Designing a minibinder against an N-acetyltransferase

A tyrosine sits beside a proline on one helix of the target, an N-acetyltransferase from the Terrabacteria group. Further along that helix come more nonpolar side chains and a pair of lysines, while a separate loop presents an arginine. The starting design, a helical minibinder of 86 residues, meets this surface with its second and third helices and the loop between them.

Target sequence: MEFIYENHKIYVKDNEDKVIVEATFPLYNKETVVVDHTYVDPTLRGHGVASKLMHEVCKHAEKLGYKVVATCPYSIVWFKKHKEYDHLIDQLIQAELSPECRI

Starting binder sequence: NPALARLRRQVEEIERRVDGADIAALERMLEQLDRELDELLDRLDRAESDEEQRQFFRVLTRYVRVWFRVSRRLARLRRAARRAAQ

Here is the predicted structure of the unmutated complex.
């Protein structure tokens, strides 16, 4: 699986150029991105792809020098379970955000 | 989907009880919510269609909101209990 990295998006395409895995993390402010969307095509489910995607989001954000917060409910719960990334989370901003269902 | 229906019923039960719950009940609610959030993540990873994923995402969103509601009430009651003990 080959992840393609942009400043505010990570994704995977299939052989027909269809996006089958995606996370978006637009700027919240100059120093912080917000993970607001995650998607995994049904054909890839059952193999922990969403969790791999979130690890890549965290590594990419850290490399670019961003703090991270989340409104995507999957990502919110994922961060609660992956405390190795607590240093990336802006806890003050996170406490002010509400979960949003974006499919 | 039986899992979806069960998870909806469970979070609705917590929503009905949270405002009247004491500290011990709120602590049990958080433990239950944590287990069901783990299940919801697994279900999202295993969803077989976009429709099923949308349904589990909606339930997950509701669970996360309830988790914060329970957590905030628990914190409020714990602060009140500490002040009363001073």
């Amino acid at each position: 699986m080959e992840f393609i990295y942009e400043n505010h998006k990570i994704y995977v395409k299939d052989n027909e150029d269809k996006v089958i895995v995606e996370a978006t993390f637009p700027l919240y402010n100059k120093e912080t991105v917000v993970v607001d969307h995650t998607y995994v095509d049904p054909t890839l489910r059952g193999h922990g792809v969403a969790s791999k995607l979130m690890h890549e989001v965290c590594k990419h954000a850290e490399k670019l020098g961003y703090k991270v917060v989340a409104t995507c409910p999957y990502s919110i719960v994922w961060f609660k379970k992956h405390k190795e990334y607590d240093h990336l989370i802006d806890q003050l901003i996170q406490a002010e955000l509400s979960p949003e269902c974006r499919i | 989907n039986p899992a979806l229906a069960r998870l909806r019923r469970q979070v609705e039960e917590i929503e009905r009880r949270v405002d009247g719950a004491d500290i011990a009940a709120l602590e049990r609610m958080l433990e239950q919510l944590d287990r069901e959030l783990d299940e919801l993540l697994d279900r999202l990873d295993r969803a077989e269609s976009d429709e099923e994923q949308r349904q589990f995402f909606r339930v997950l969103t509701r669970y996360v909101r309830v988790w914060f509601r329970v957590s905030r009430r628990l914190a409020r009651l714990r602060r009140a209990a500490r002040r009363a003990a001073q």

All structures and effects on binding here are computed predictions, presumably reasonable guesses, and none has been measured. Each trial mutates the binder and is compared with the baseline, meaning the best design so far.

Trial 1. If I introduce L60->F, does predicted binding go down?

Result: Yes, it is predicted to drop sharply. L60, on the binder's third helix, rests against the target's P73 and Y74. With phenylalanine there, the complex cannot be modelled with confidence, which suggests that a rigid ring fits poorly into the leucine's space.

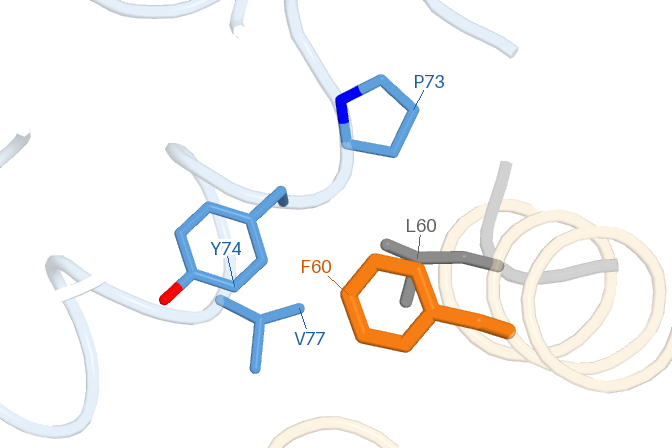
L60->F, with the old side chain in gray, the new one in orange, and target residues P73, Y74 and V77 in blue. Each close-up shows one of several predicted models, with close polar atoms joined by dashes; the text follows the consensus of the predictions, so the two can differ.

Trial 2. Does modelled binding survive D38->I intact?

Result: Yes, and it is predicted to improve greatly. D38, on the binder's second helix, forms a salt bridge with target K81, whereas isoleucine packs against that lysine and binder D42 takes over the bridge. Binder L37 also gains contact with target K80, and binder L41 with target W78. A lysine offers a hydrocarbon stem as well as a charged tip, and engaging both probably helps outweigh the losses: a backbone hydrogen bond to target G46 and packing against target I103 and C72. This variant becomes the baseline.

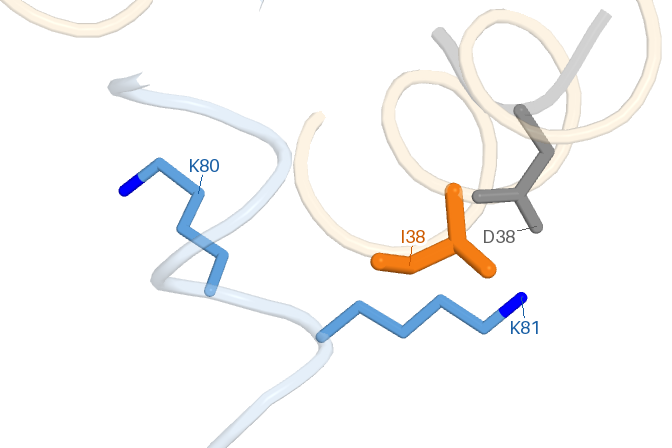
D38->I beside target residues K80 and K81.

Trial 3. Could you tell me whether E48->F tends to improve or spoil predicted binding?

Result: It is expected to spoil it badly. E48, in the binder's loop, only grazes target G46, and phenylalanine finds no lasting partner. Elsewhere, binder D45 stops packing against target Y74, and binder L60 against target P73, so the harm may be indirect.

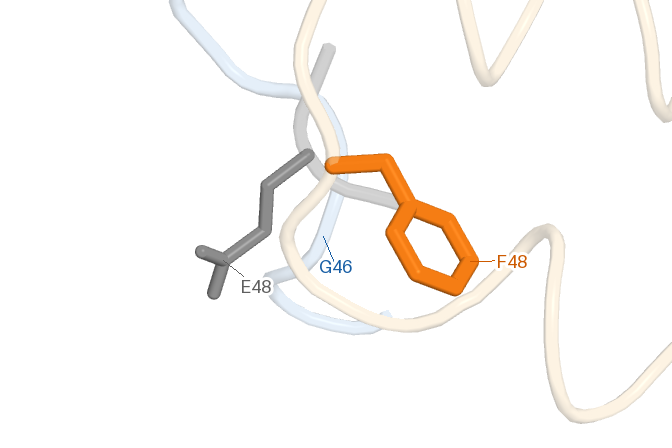
E48->F near target residue G46.

Trial 4. Is the F57->Y/F68->T variant predicted to be a weaker or stronger partner for the target?

Result: Apparently neither. Both positions lie on the binder's third helix. Tyrosine keeps the contact that F57 makes with target P73, while threonine gives up the packing of F68 against target I76 and P99 and merely brushes the proline. Either that loss costs little or the tyrosine offsets it. Neither mutation is kept.

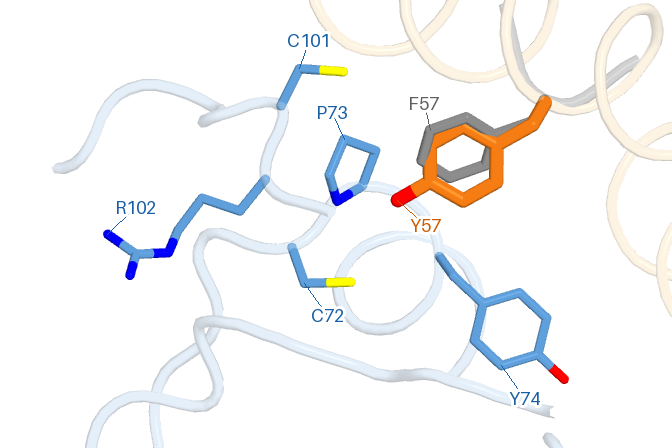
F57->Y among target residues C72, P73, Y74, C101 and R102.

Trial 5. Does E48->Q strengthen or weaken the modelled complex?

Result: It does neither, and the baseline stays. Glutamine lightly touches target R45 and G46, much as glutamate touches G46. This loop position seems not to need its charge, and it accepts a similar polar side chain far better than phenylalanine.

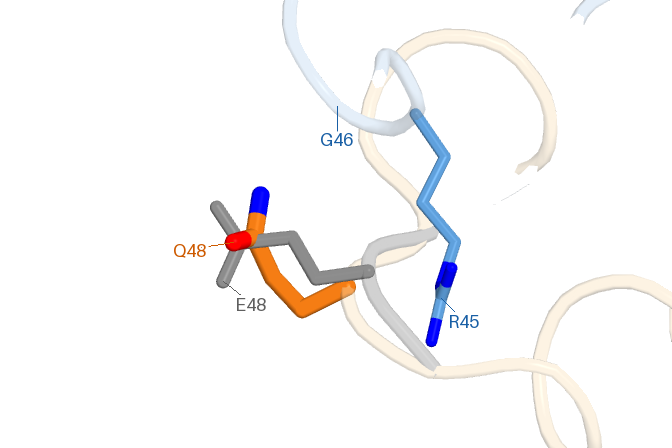
E48->Q near target residues R45 and G46.

Trial 6. So if I introduce L41->V, does predicted binding go down?

Result: Yes, a steep fall is predicted. From the binder's second helix, L41 reaches target Y74, V77, W78 and K81. The shorter valine holds only Y74 and V77. New contacts elsewhere, from binder D45 to the backbone of target G46 and from binder L60 to target Y74, apparently cannot replace that reach.

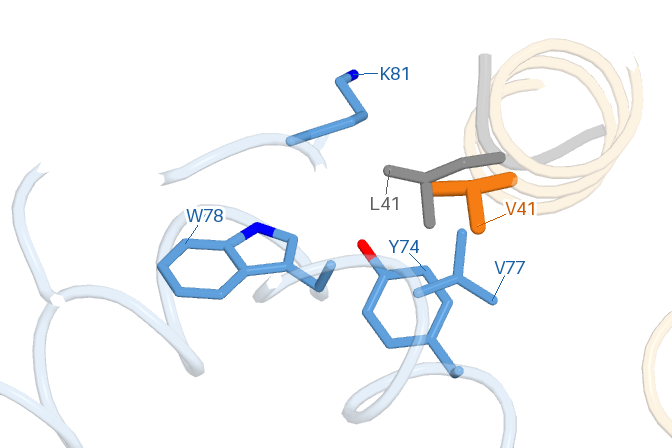
L41->V facing target residues Y74, V77, W78 and K81.

Trial 7. Does binding, as modelled, survive D42->H intact?

Result: No, it is predicted to weaken greatly. D42 on the binder's second helix supplies the salt bridge to target K81. Histidine, usually uncharged, makes no stable contact with the target. Although binder D50 gains packing against target P42, the lost charge pair probably matters more.

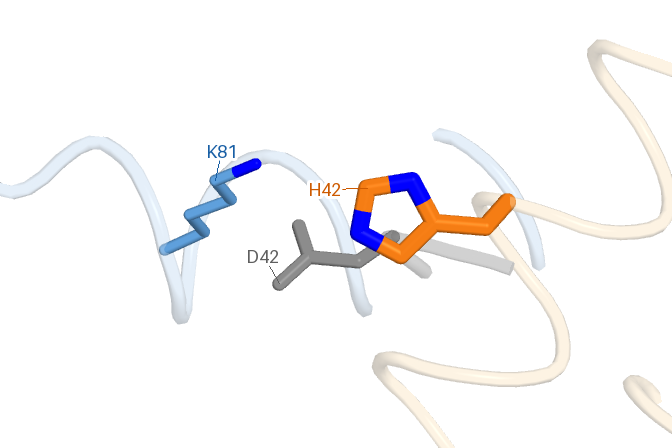
D42->H beside target residue K81.

Trial 8. I would appreciate knowing whether L44->I/D45->S tends to improve or spoil predicted binding. Which is it?

Result: It is expected to spoil it severely. At the end of the binder's second helix, L44 skims target Y74, while D45 packs against that tyrosine and hydrogen bonds to it. Isoleucine has no steady contact, and serine only brushes target G46. The bridge from binder D42 to target K81 also goes, as does the packing of binder F57 against target P73. Losing the hold on Y74 is a plausible cause, but the two mutations cannot be separated here.

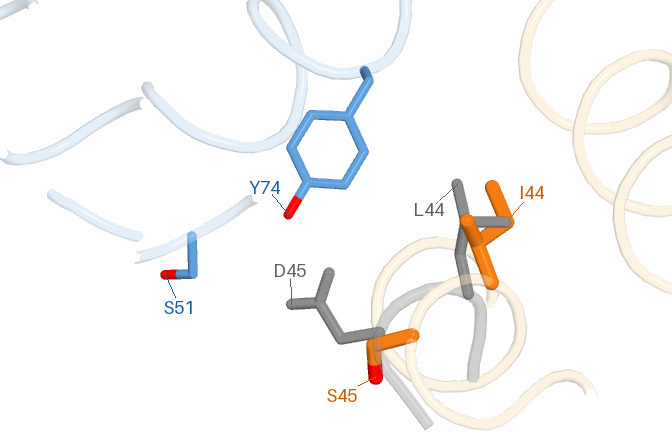
L44->I/D45->S with target residues S51 and Y74.

Trial 9. Is the L60->E variant a weaker or stronger partner in the prediction?

Result: Far weaker, it appears. In the baseline, binder L60 lies against target P73 and V77, and the glutamate variant yields no reliable arrangement of the two proteins. Burying a charge against these nonpolar residues is likely to be costly.

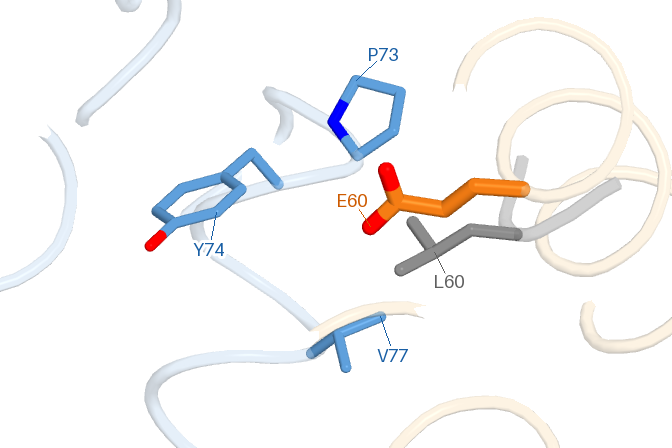
L60->E with target residues P73, Y74 and V77.

Trial 10. Does D45->M strengthen or weaken the predicted complex?

Result: It weakens it greatly, leaving the binder's placement uncertain. Methionine is a poor substitute for the carboxylate of binder D45 as a hydrogen bond partner for target Y74. Together with the earlier serine variant, this suggests that aspartate's particular reach and polarity matter here.

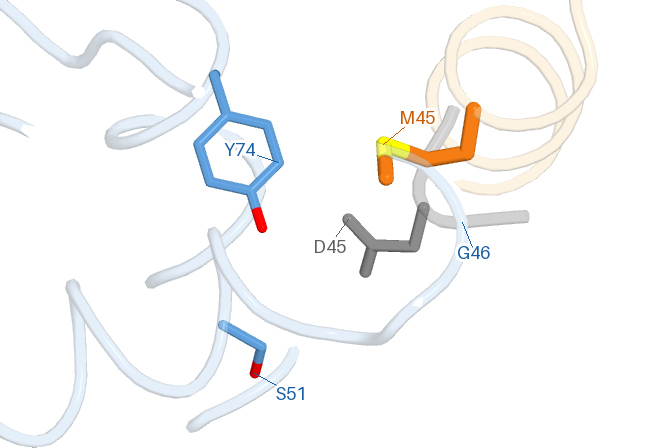
D45->M with target residues G46, S51 and Y74.

Trial 11. If I introduce D34->R/F68->H, does computed binding go down?

Result: Yes, it drops a long way. D34, on the binder's second helix, has only a glancing contact with target K80, and arginine there brings a positive charge close to target K83. Histidine at binder position 68 keeps target P99 but loses I76, and binder R72 loses its hydrogen bond to the backbone of target L97. Charge repulsion and reduced packing may both contribute.

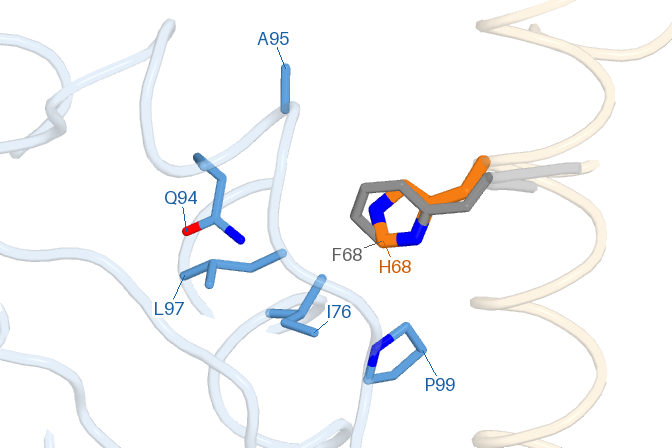
F68->H among target residues I76, Q94, A95, L97 and P99.

Trial 12. Does predicted binding survive L60->M/S71->A intact?

Result: Yes, essentially intact. Methionine at binder position 60 keeps target V77 but loses P73, and position 71, further along the third helix, has no consistent target contact before or after. Binder D34 gains a salt bridge with target K80. A flexible, nonpolar side chain seems tolerable at 60 in this pairing, but neither mutation is carried forward.

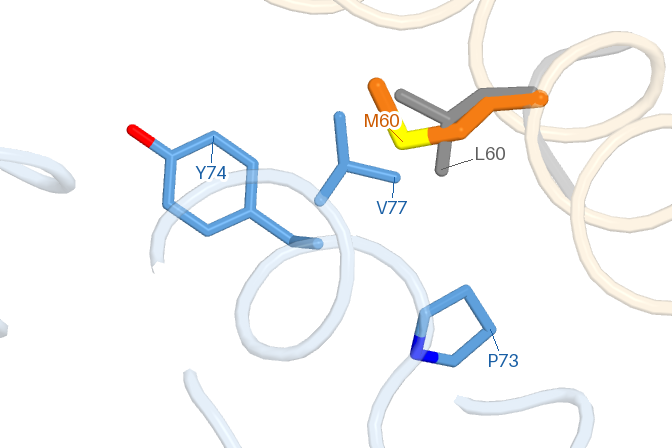
L60->M facing target residues P73, Y74 and V77.

Trial 13. Could you let me know whether L41->V/D50->G tends to improve or spoil modelled binding?

Result: It is predicted to spoil it badly. Valine again loses target W78 and K81. Glycine, at the start of the binder's third helix, removes the salt bridge from D50 to target R45, and the hydrogen bond from binder R72 to target L97 disappears too. L41->V alone already does great harm, so the glycine's share is unknown.

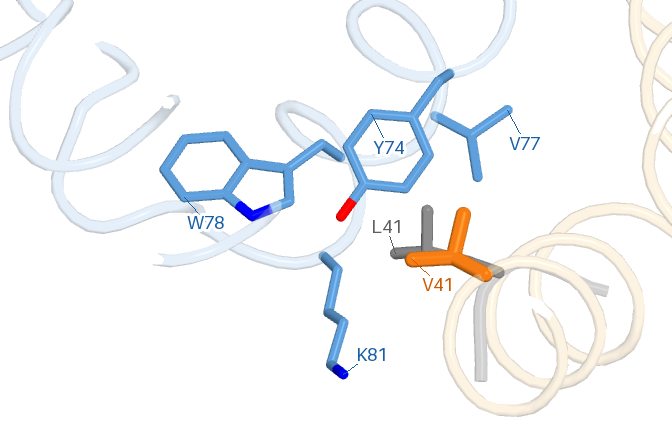
L41->V with target residues Y74, V77, W78 and K81.

Trial 14. Is the L60->Y variant expected to be a weaker or stronger partner?

Result: Much weaker, it appears. Tyrosine replaces the binder leucine that sits against target P73 and V77, and no trustworthy model of the complex emerges. As with phenylalanine, the ring is probably too bulky and rigid for this spot.

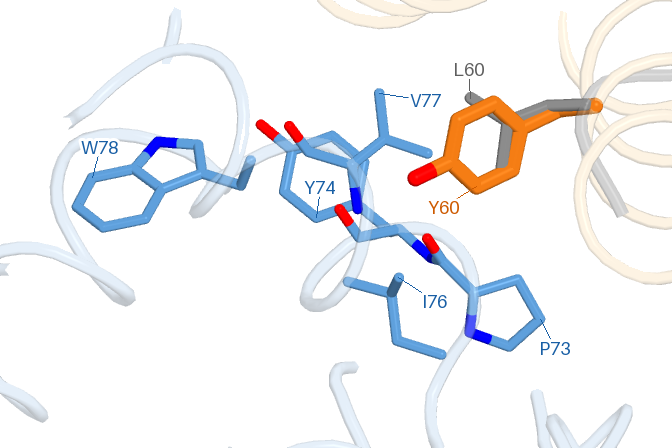
L60->Y laid onto the baseline's pose, with target residues P73, Y74, I76, V77 and W78.

Trial 15. Does L60->W strengthen or weaken the modelled complex?

Result: It weakens it greatly. Tryptophan touches target Y74 as well as P73 and V77, but the binder shifts position. Binder D34 and I38 gain contacts with target K80, while binder L37, L41 and Q53 respectively lose packing with target K80, packing with K81 and a hydrogen bond to R45. The large ring seems to win its contacts by displacing the rest of the interface.

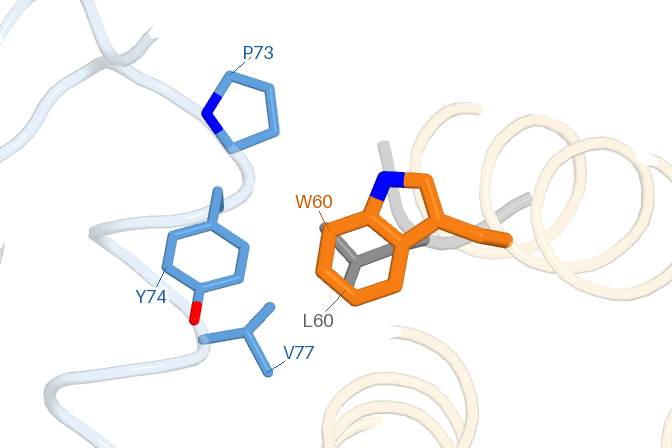
L60->W against target residues P73, Y74 and V77.

Trial 16. So if I introduce Q53->Y/W67->D, does predicted binding go down?

Result: No, it is predicted to go up. On the binder's third helix, tyrosine keeps the packing of Q53 against target R45 but not its hydrogen bond, and aspartate swaps the packing of W67 against target K80 for a salt bridge. That lysine also gains a bridge from binder D34 and contact with binder I38, and binder V64 reaches target P73. Binder F57, F68 and R72 lose their contacts with target P73, I76 and L97, respectively. Better charge pairing around K80 may explain the gain, though neither mutation is tested alone. Both join D38->I in the baseline.

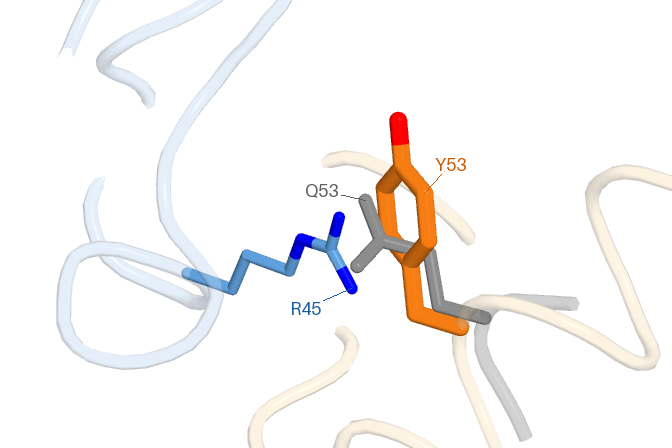
Q53->Y beside target residue R45.

Trial 17. Does computed binding survive L60->M/F68->Q intact?

Result: No, it is predicted to weaken. Methionine retains target P73 and V77. Binder F68 now lies along target E96, L97, S98 and P99, and glutamine trades that broad packing for a hydrogen bond to the L97 backbone. Elsewhere, binder D45, R54 and F57 gain contacts while I38 and V64 lose some. The missing ring may be responsible, but the methionine could also contribute.

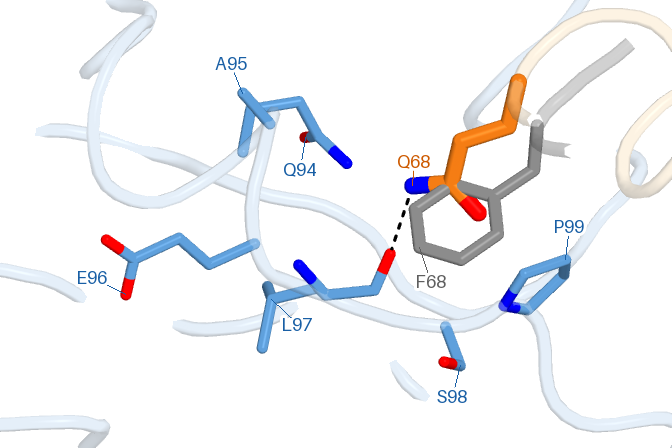
F68->Q alongside target residues Q94 through P99.

Trial 18. Would you let me know whether D50->W tends to improve or spoil predicted binding?

Result: It is expected to spoil it. Binder D50 rests against target P42 and forms a salt bridge with target R45. Tryptophan preserves only the proline contact, so the lost charge pair is the likely cost.

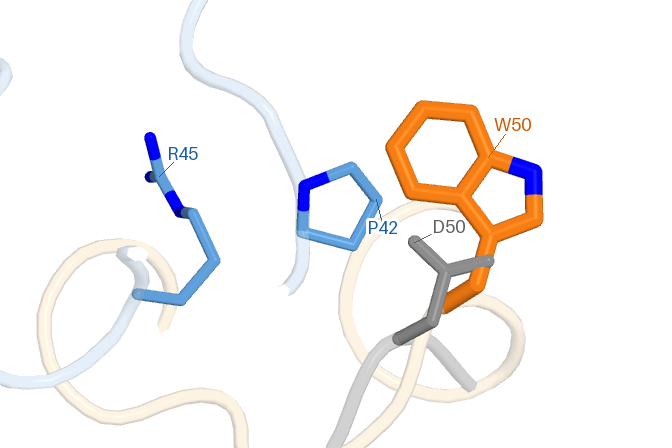
D50->W with target residues P42 and R45.

Trial 19. Is the L41->F variant predicted to be a weaker or stronger partner?

Result: Far weaker, it appears. Phenylalanine meets target Y74, V77, W78 and K81 just as leucine does. However, binder D45 loses both its hydrogen bond and its packing with target Y74, and binder I38 loses target K80. Valine seems too short for this position, and phenylalanine large enough to disturb its neighbors.

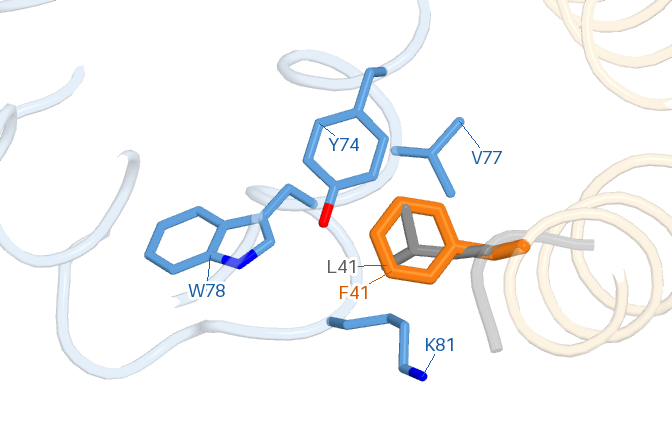
L41->F facing target residues Y74, V77, W78 and K81.

The best design overall is D38->I/Q53->Y/W67->D, from trial 16. It is predicted to bind far better than the starting design, and its interface is modelled with confidence.

Final binder sequence: NPALARLRRQVEEIERRVDGADIAALERMLEQLDRELIELLDRLDRAESDEEYRQFFRVLTRYVRVDFRVSRRLARLRRAARRAAQ

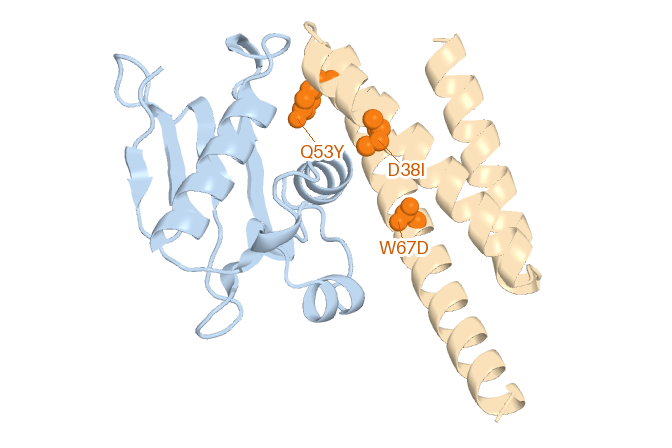
The whole final complex, with the target in pale blue, the binder in pale orange, and the side chains that differ from the start as orange spheres.

The predictions favor a binder that covers the target's nonpolar patch of P73, Y74, V77 and W78 with medium-sized aliphatic side chains. Leucine is the preferred residue at binder positions 41 and 60, with L37, T61 and V64 packing nearby. Isoleucine at binder position 38, against target K80 and K81, is the one improvement traced to a single mutation.

Around that core, the predictions favor acidic side chains: binder D42 for target K81, binder D50 for target R45, and binder D45 as a hydrogen bond partner for target Y74. Binder D34 and D67 pair with target K80, binder Y53 lies against target R45, and binder F68 covers the target's stretch from E96 to P99, although these positions are only ever changed alongside others.

The changes to avoid, by these predictions, are aromatic rings at binder positions 41, 48, 50 and 60, a shorter side chain at 41, a negative charge at 60, loss of the aspartate at 42, 45 or 50, and probably a positive charge at 34, close to the target's lysines.